Scientist: The target is an SRPBCC family protein from Demequina: MTTNKHHHVIGIDAPPGKVYAYVADPSHLVAAMPASNKAHLVSVDRTDDGRVAGFSVEFKMLPGVKRTAVFTREEDVPGRRIVDHNSLGVVFDYGIAPEAGGATLTFDWDGPRMMKALDAAFSHSDRDLDAILEDYKRAIEATV

The starting binder is: MTDKEMAKAFLKQFRKEAKKVKTDEDKEDLANFAALGIMFGSKGFKEYIEENASEEDLALIYA

Computed backbone of the complex, before any changes:
Amino acid sequence: MTTNKHHHVIGIDAPPGKVYAYVADPSHLVAAMPASNKAHLVSVDRTDDGRVAGFSVEFKMLPGVKRTAVFTREEDVPGRRIVDHNSLGVVFDYGIAPEAGGATLTFDWDGPRMMKALDAAFSHSDRDLDAILEDYKRAIEATV
Amino acid sequence: MTDKEMAKAFLKQFRKEAKKVKTDEDKEDLANFAALGIMFGSKGFKEYIEENASEEDLALIYA
Repeated sequence: MTTNKHHHVIGIDAPPGKVYAYVADPSHLVAAMPASNKAHLVSVDRTDDGRVAGFSVEFKMLPGVKRTAVFTREEDVPGRRIVDHNSLGVVFDYGIAPEAGGATLTFDWDGPRMMKALDAAFSHSDRDLDAILEDYKRAIEATV
Repeated sequence: MTDKEMAKAFLKQFRKEAKKVKTDEDKEDLANFAALGIMFGSKGFKEYIEENASEEDLALIYA
């Protein structure tokens, strides 16, 4: 397993299955996007057994300009792993490891080649993502 | 680095990549790059882009 430049880790005092269920729900990703994006789910595709297979998010790019990002869930190991790819070339990789008393959630993200050329300019995004993971932790633990 | 410094660096890189565009696929890749930067951007980042993007920049972003 290669380490990503955008690697985030947080401990959560909840069973791995609860962490998985929270992360698997795309509404939580949408809720975590900046408010100025005015992001919303426009569709969710499900497998025959009801698991999320993909979803689409519409967001405000600039005044009068909207974009849709289409996510495909390329890996789905319940309680353990989710990997989503989107139509903009972004990969979101969630790992869930059981721990004594809870779980460790790892989150790795990677972007297309052009975005990697600006990694230093995107360093503030890593801090924002740490804050998002803290919010996920709080929300998940509140239901334990 | 401030939101405005990041937005300035983004526009500089965007314009560098725009000079390499030759195909419709290149145009789509460039527009996706802009969408990603703006989607992850703070309010201050977006405001700088809105204030400082040229008409040429916007035409490529809106492609």

Colleague: All structures and binding outcomes here come from a model; none is measured.

Scientist: The first variant is M1→P/I38→M/I61→M. What do the original residues touch?

Colleague: That is unclear, because the starting binder cannot be placed reliably. With these mutations, predicted affinity rises, and the variant becomes the template for further changes. Binder M38 lies against target M61 and L62, binder M61 meets target M61, and P1 grazes target R127. Flexible methionines may suit that hydrophobic strand, though no single mutation can be credited.

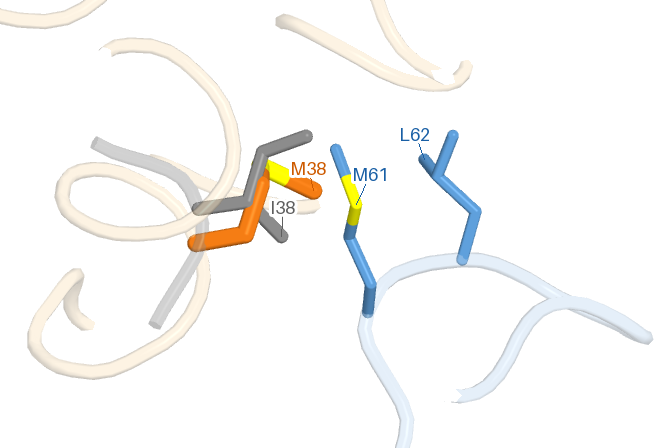
I38→M, with the old side chain gray, the new one orange, and target M61 and L62 blue. In every panel, a dashed line is a polar contact in that particular model; the discussion ignores those that don't recur across predictions.

Scientist: What about Y62→I? This helix 4 tyrosine rests on target L62 and V65.

Colleague: It is predicted to bind far better and is kept. Isoleucine retains only V65, but binder M39 gains target A69 and F71, and binder K46 hydrogen-bonds to the target's K60 backbone. The smaller side chain may let the binder settle better, even though its F10 and F33 leave target F122.

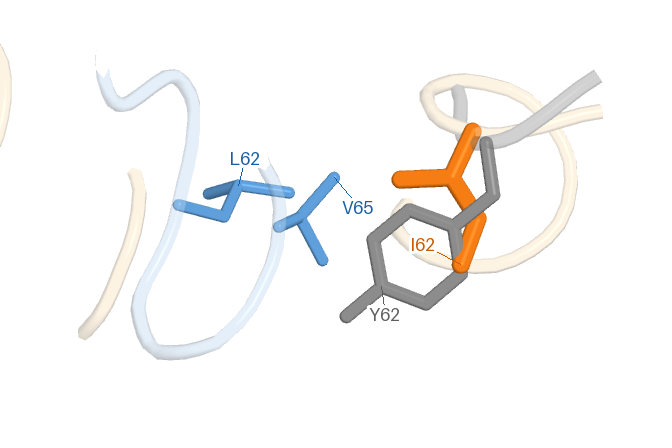
Y62→I beside target L62 and V65.

Scientist: Next is F10→V/A35→W/G41→L. F10 touches target L118, A35 sits against target M61, R67 and L88, and G41 skims target P34 and H124.

Colleague: Predicted affinity falls, so the template stands. V10 adds target F122, L41 grazes target A121 and F122, and W35 spreads across target residues including F59, L62 and V65. The whole binder shifts, perhaps to accommodate the tryptophan.

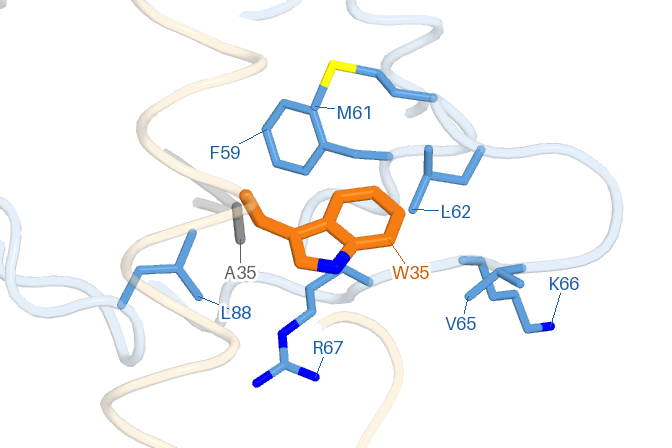
A35→W among target F59, M61, L62, V65, R67 and L88.

Scientist: And G37→V/F40→G/E50→V? G37 brushes target H124, F40 contacts target F92, and E50 meets target P63.

Colleague: The set is predicted to be beneficial and is carried forward. V37 lightly touches target M115 and L118, G40 skims target P34, and V50 keeps P63. The binder's A31 backbone gains a hydrogen bond to target R67. Removing the phenyl ring might help helix 2 seat itself, although binder M39 loses target A69 and F71.

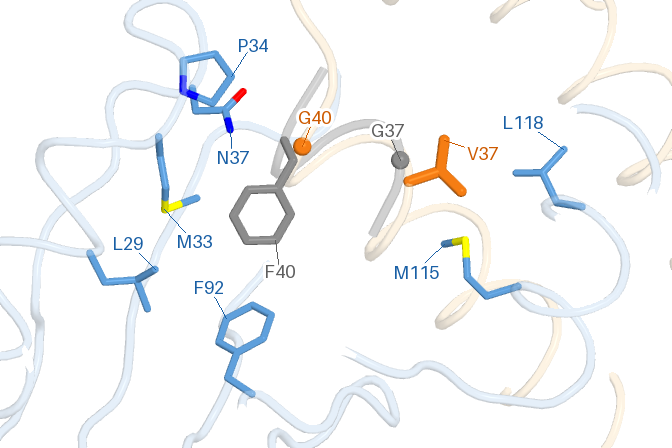
F40→G/G37→V with target P34, F92, M115 and L118.

Scientist: In D29→R/G41→A, D29 only grazes target M114, and G41 skirts target P34, S36 and N37. What happens?

Colleague: The variant is more likely to bind, by the model, and becomes the template. Both new residues make the same faint contacts, which leaves the gain unexplained.

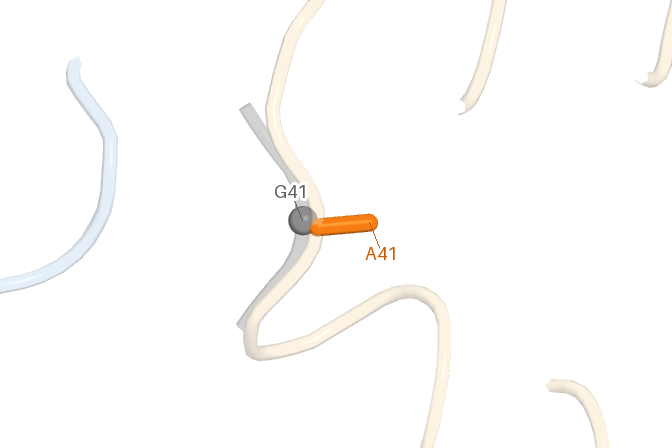
G41→A, with no target residue near enough to draw.

Scientist: How about A35→L/V37→L/K46→E? A35 faces target M61, R67 and L88, V37 now contacts target M115 and F122, and K46 hydrogen-bonds to target N37 and the K60 backbone.

Colleague: Predicted affinity falls sharply, and none is kept. L35 adds target F59, and L37 keeps the same partners. E46 forms a salt bridge with target K60 but gives up both hydrogen bonds. That trade, or crowding along helix 2, could be responsible.

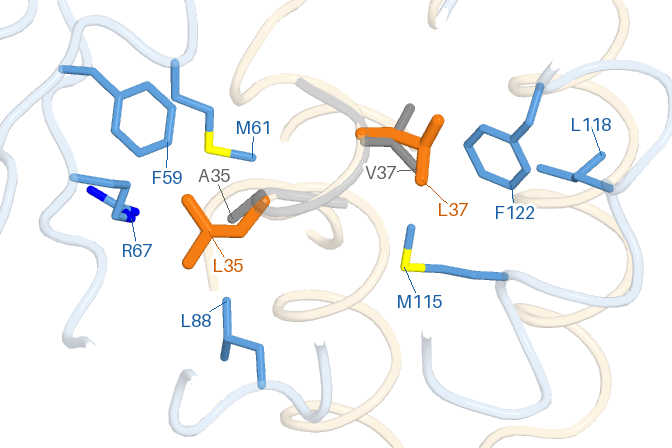
A35→L/V37→L with target F59, M61, R67, L88, M115 and F122.

Scientist: Take Q13→R/F33→M/L36→Y. Q13 touches target A117 and L118; F33 covers target M114, M115 and L118; L36 meets target L88, V90, P112 and M115.

Colleague: This is predicted to bind worse and is dropped. R13 and M33 preserve their predecessors' contacts, while Y36 leaves target P112 and reaches F92 and W109. Binder V37 loses target M115, suggesting that the larger ring displaces its neighbour.

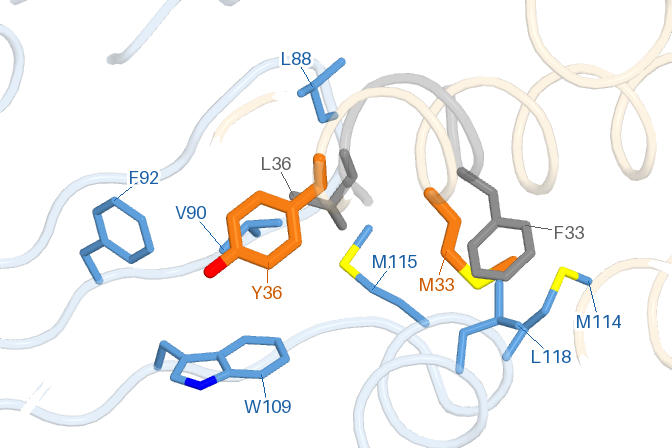
L36→Y/F33→M with target V90, F92, W109, M114 and M115.

Scientist: What does M39→Q do alone? The methionine lies against target M33 and F59, and its backbone hydrogen-bonds to target N37.

Colleague: It is predicted to be deleterious, so methionine stays. Glutamine retains the backbone bond and target F59 but loses M33. A polar amide probably suits this hydrophobic spot poorly.

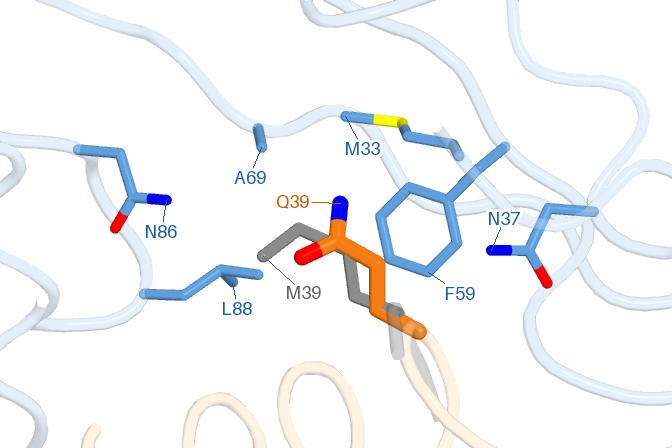
M39→Q near target M33, N37 and F59.

Scientist: Then comes P1→A/L30→F/F45→L. P1 rests on target H124 and hydrogen-bonds to it through the backbone, L30 brushes target M114, and F45 contacts target F122.

Colleague: The variant is predicted to bind much worse and is discarded. A1 keeps the hydrogen bond but leans on target A121, F30 engages M114, and L45 still meets F122. Binder V50 loses target P63. Giving up proline's rigidity or the aromatic pairing at position 45 may matter.

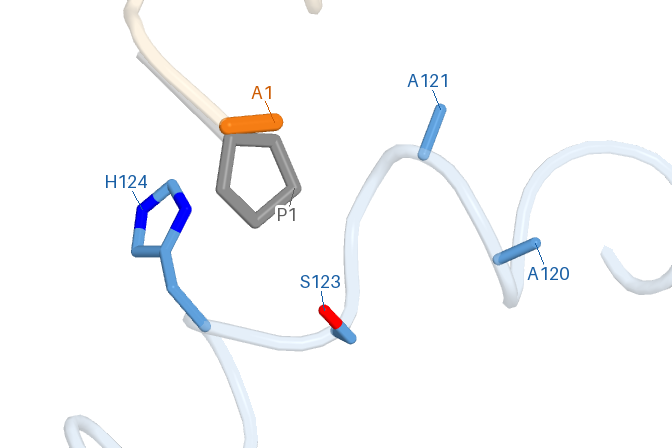
P1→A beside target A121 and H124.

Scientist: And M39→V, replacing the methionine that meets target M33, N37 and F59?

Colleague: Predicted affinity falls, leaving the template unchanged. Valine holds target F59 and the backbone bond to N37 but misses M33. Binder L36 and V37 also lose target L88 and F122, respectively. Being hydrophobic seems insufficient here; length and flexibility probably count too.

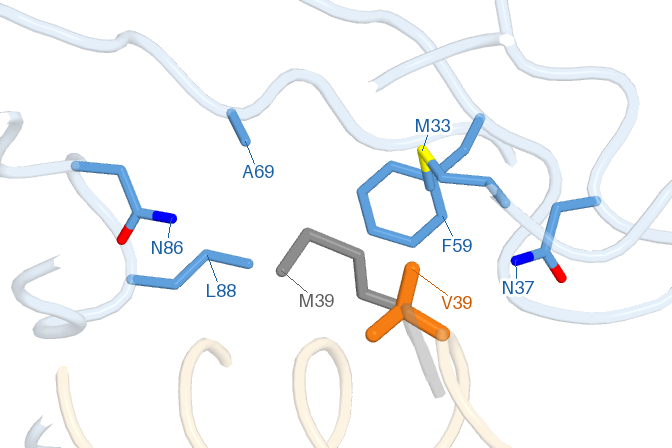
M39→V near target M33, N37 and F59.

Scientist: Consider P1→W/M6→Y/A31→Y. P1 contacts target H124, M6 touches target F122 and H124, and A31's backbone bonds to target R67.

Colleague: Together they are predicted to be very harmful and are set aside. W1 moves to target F122, Y6 adds target L118, and Y31 lies along R67, keeping the bond. However, binder F45 loses target F122 and binder A35 loses target M61, so the new rings may displace useful packing.

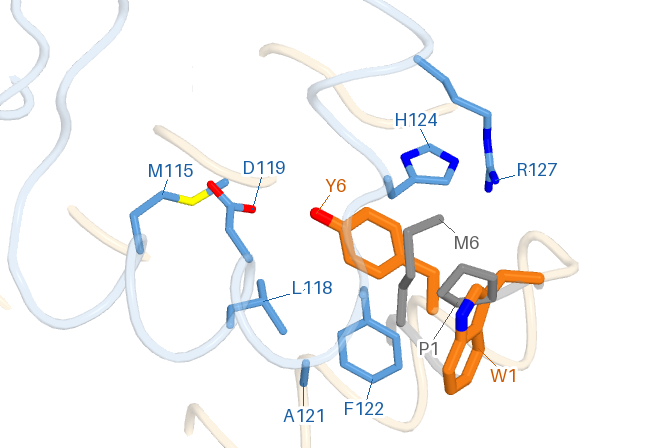
M6→Y/P1→W with target L118, F122 and H124.

Scientist: What of F33→D/M38→W/I62→M? F33 covers target M114, M115 and L118, M38 meets target M61 and L62, and I62 touches target V65.

Colleague: That variant is far less likely to bind, by the model, and the template stands. W38 adds a hydrogen bond to the target's K60 backbone, and M62 adds target L62. D33 touches target P112 and M114 but abandons M115 and L118. Putting a charge against this greasy helix is plausibly costly, though that change isn't isolated.

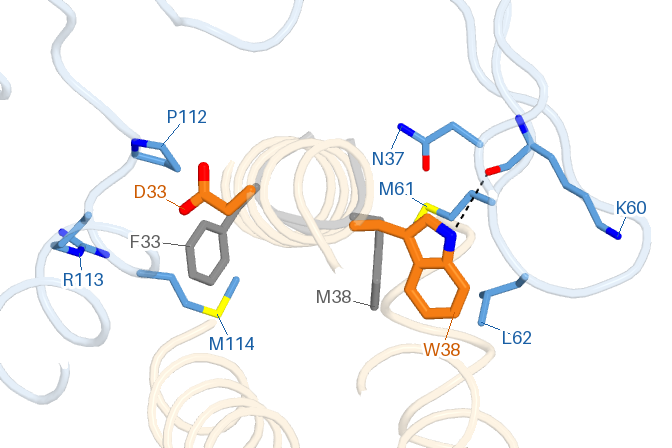
M38→W/F33→D with target K60, M61, L62, P112 and M114.

Scientist: In D24→E/A35→G, D24 has no lasting target contact, while A35 touches target M61, R67 and L88. How does it fare?

Colleague: It is predicted to be about neutral and isn't adopted. E24 also lacks a steady partner. G35 merely skims alanine's partners and target F59, and binder L36 loses target L88. The alanine methyl apparently contributes little.

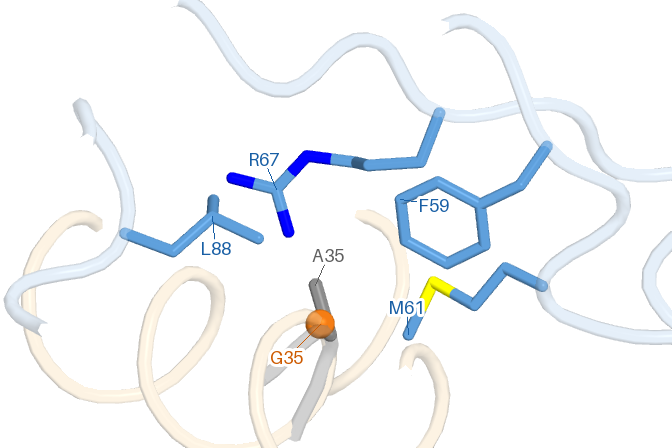
A35→G facing target F59, M61, R67 and L88.

Scientist: Next is M6→I/L30→F/M39→G. M6 contacts target F122 and H124, L30 grazes target M114, and M39 meets target M33, N37 and F59.

Colleague: Predicted affinity falls steeply, so these are dropped. I6 retains only H124, and F30 rests on M114. G39 keeps the backbone bond to N37 but has no side chain to pack. That loss probably contributes, given the single mutations at 39.

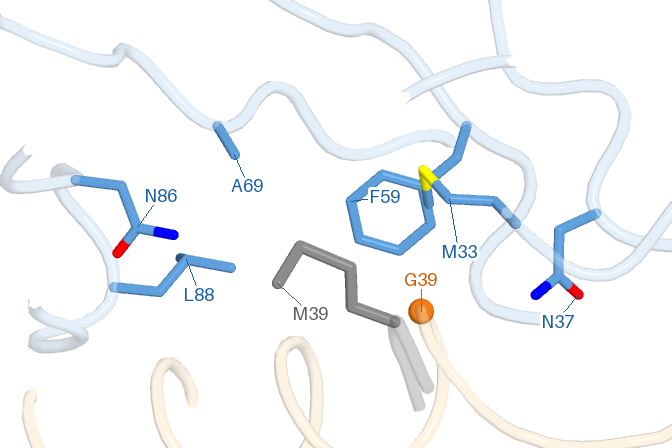
M39→G near target M33, N37 and F59.

Scientist: And A9→F/A35→W/K43→L? A9 brushes target L118 and A121, A35 faces target M61, R67 and L88, and K43 skims target S36.

Colleague: The combination is predicted to be strongly deleterious and isn't kept. F9 engages L118 and A121 more fully, L43 stays peripheral, and W35 adds target F59, V65 and K66. Binder L36 and V37 lose target L88 and M115, respectively, as though bulk at 35 props helix 2 away.

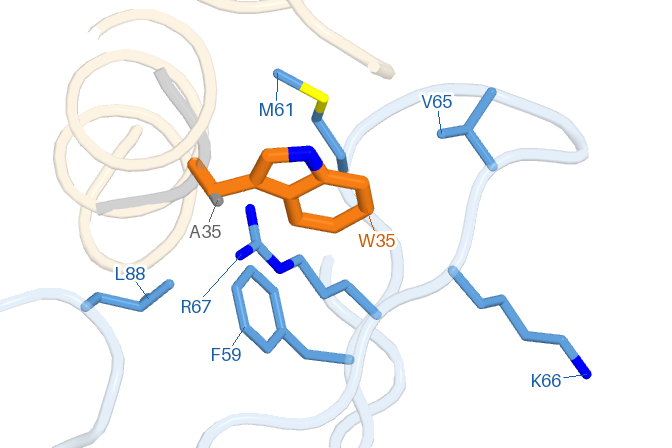
A35→W among target F59, M61, V65, K66, R67 and L88.

Scientist: How about R29→W/N32→D/I62→L? R29 grazes target M114, N32 hydrogen-bonds to target R67 and touches L88, and I62 meets target V65.

Colleague: It is predicted to bind far worse, so the template remains. W29 lies against M114, D32 forms a salt bridge with R67, and binder L62 adds target M61. Binder P1 and Q13 lose target H124 and A117, respectively, but the contacts don't readily explain so large a drop.

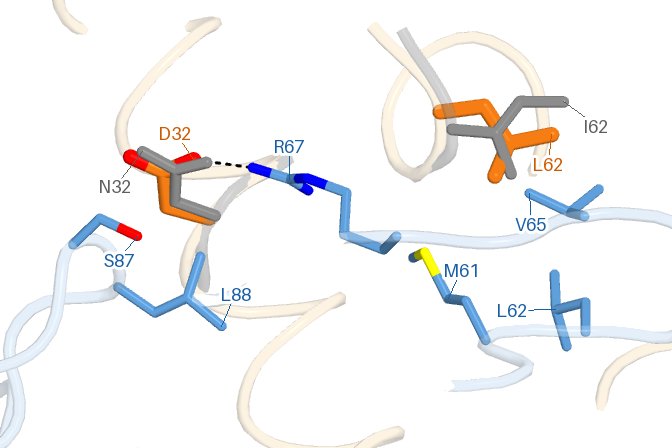
N32→D/I62→L with target M61, V65, R67 and L88.

Scientist: Take A31→S/A35→G/L36→A. A31's backbone bonds to target R67, A35 touches target M61, R67 and L88, and L36 contacts target L88, V90, P112 and M115.

Colleague: Predicted affinity rises, making this the template. S31 adds a side-chain hydrogen bond to R67, G35 makes only glancing contacts, and A36 keeps just P112. Binder N32 gains a bond to the target's S87 backbone, and binder M39 trades target M33 for F71. Smaller side chains may let helix 2 nestle closer, though serine's bond could also contribute.

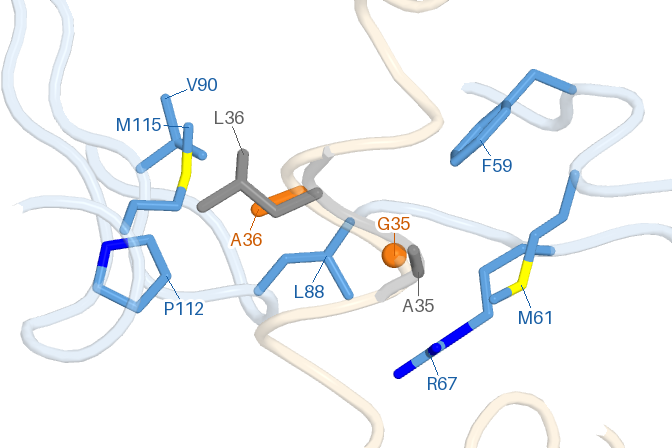
L36→A/A35→G with target M61, R67, L88, V90, P112 and M115.

Scientist: What about A36→Y alone, where alanine touches target P112?

Colleague: It is predicted to be harmful, so alanine stays. Tyrosine adds target V90, G111 and M115, but binder V37 loses target M115, and binder M39 swaps target F71 back for M33. As with the earlier tyrosine here, the ring seems to disturb its neighbours.

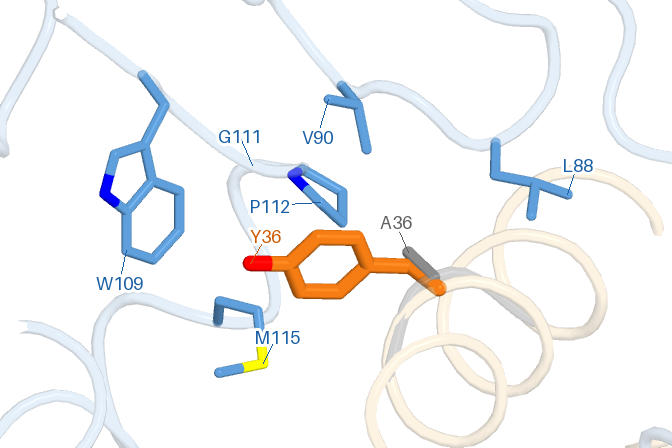
A36→Y with target V90, G111, P112 and M115.

Scientist: Which design is best overall?

Colleague: The template that adopts A31→S/A35→G/L36→A. It has a confidently modelled interface and is predicted to bind far better than the start. Its sequence is: PTDKEMAKAFLKQFRKEAKKVKTDEDKERLSNFAGAVMMGASKGFKEYIVENASEEDLALMIA

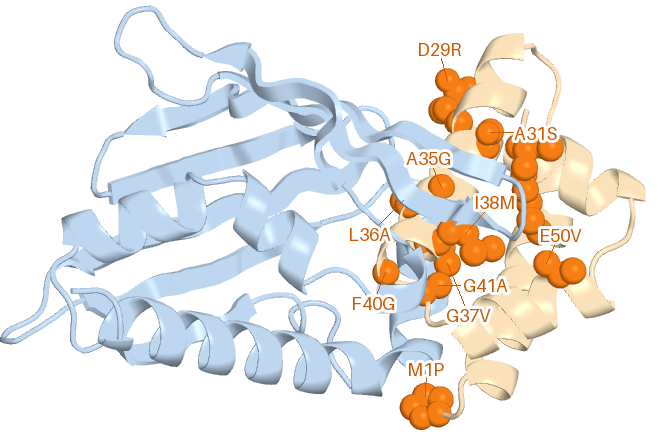
The final complex, with the target pale blue, the binder pale orange, and side chains that differ from the start as orange spheres.

Scientist: So what does this target want from a binder?

Colleague: The predictions favor a largely hydrophobic face centred on helix 2. Single mutations give the clearest preferences: long, flexible methionine at 39 against target F59, F71 and F92; isoleucine over tyrosine at 62 against target V65; and alanine over tyrosine at 36 beside target P112.

Other positions are less firmly established. Binder F33, V37 and F45 supply nonpolar cover for the target helix spanning M114 to F122, while binder M38 meets target M61 and L62. Polar binder residues S31 and N32 hydrogen-bond to target R67, and binder K46 bonds to target N37 and the K60 backbone.

The predictions also favor keeping binder positions 35 and 40 small, and avoiding a short or polar residue at 39 and, more tentatively, acidic residues at 32, 33 and 46. Added rings and salt bridges often accompany lower predicted affinity here, so judge each new contact by what it displaces.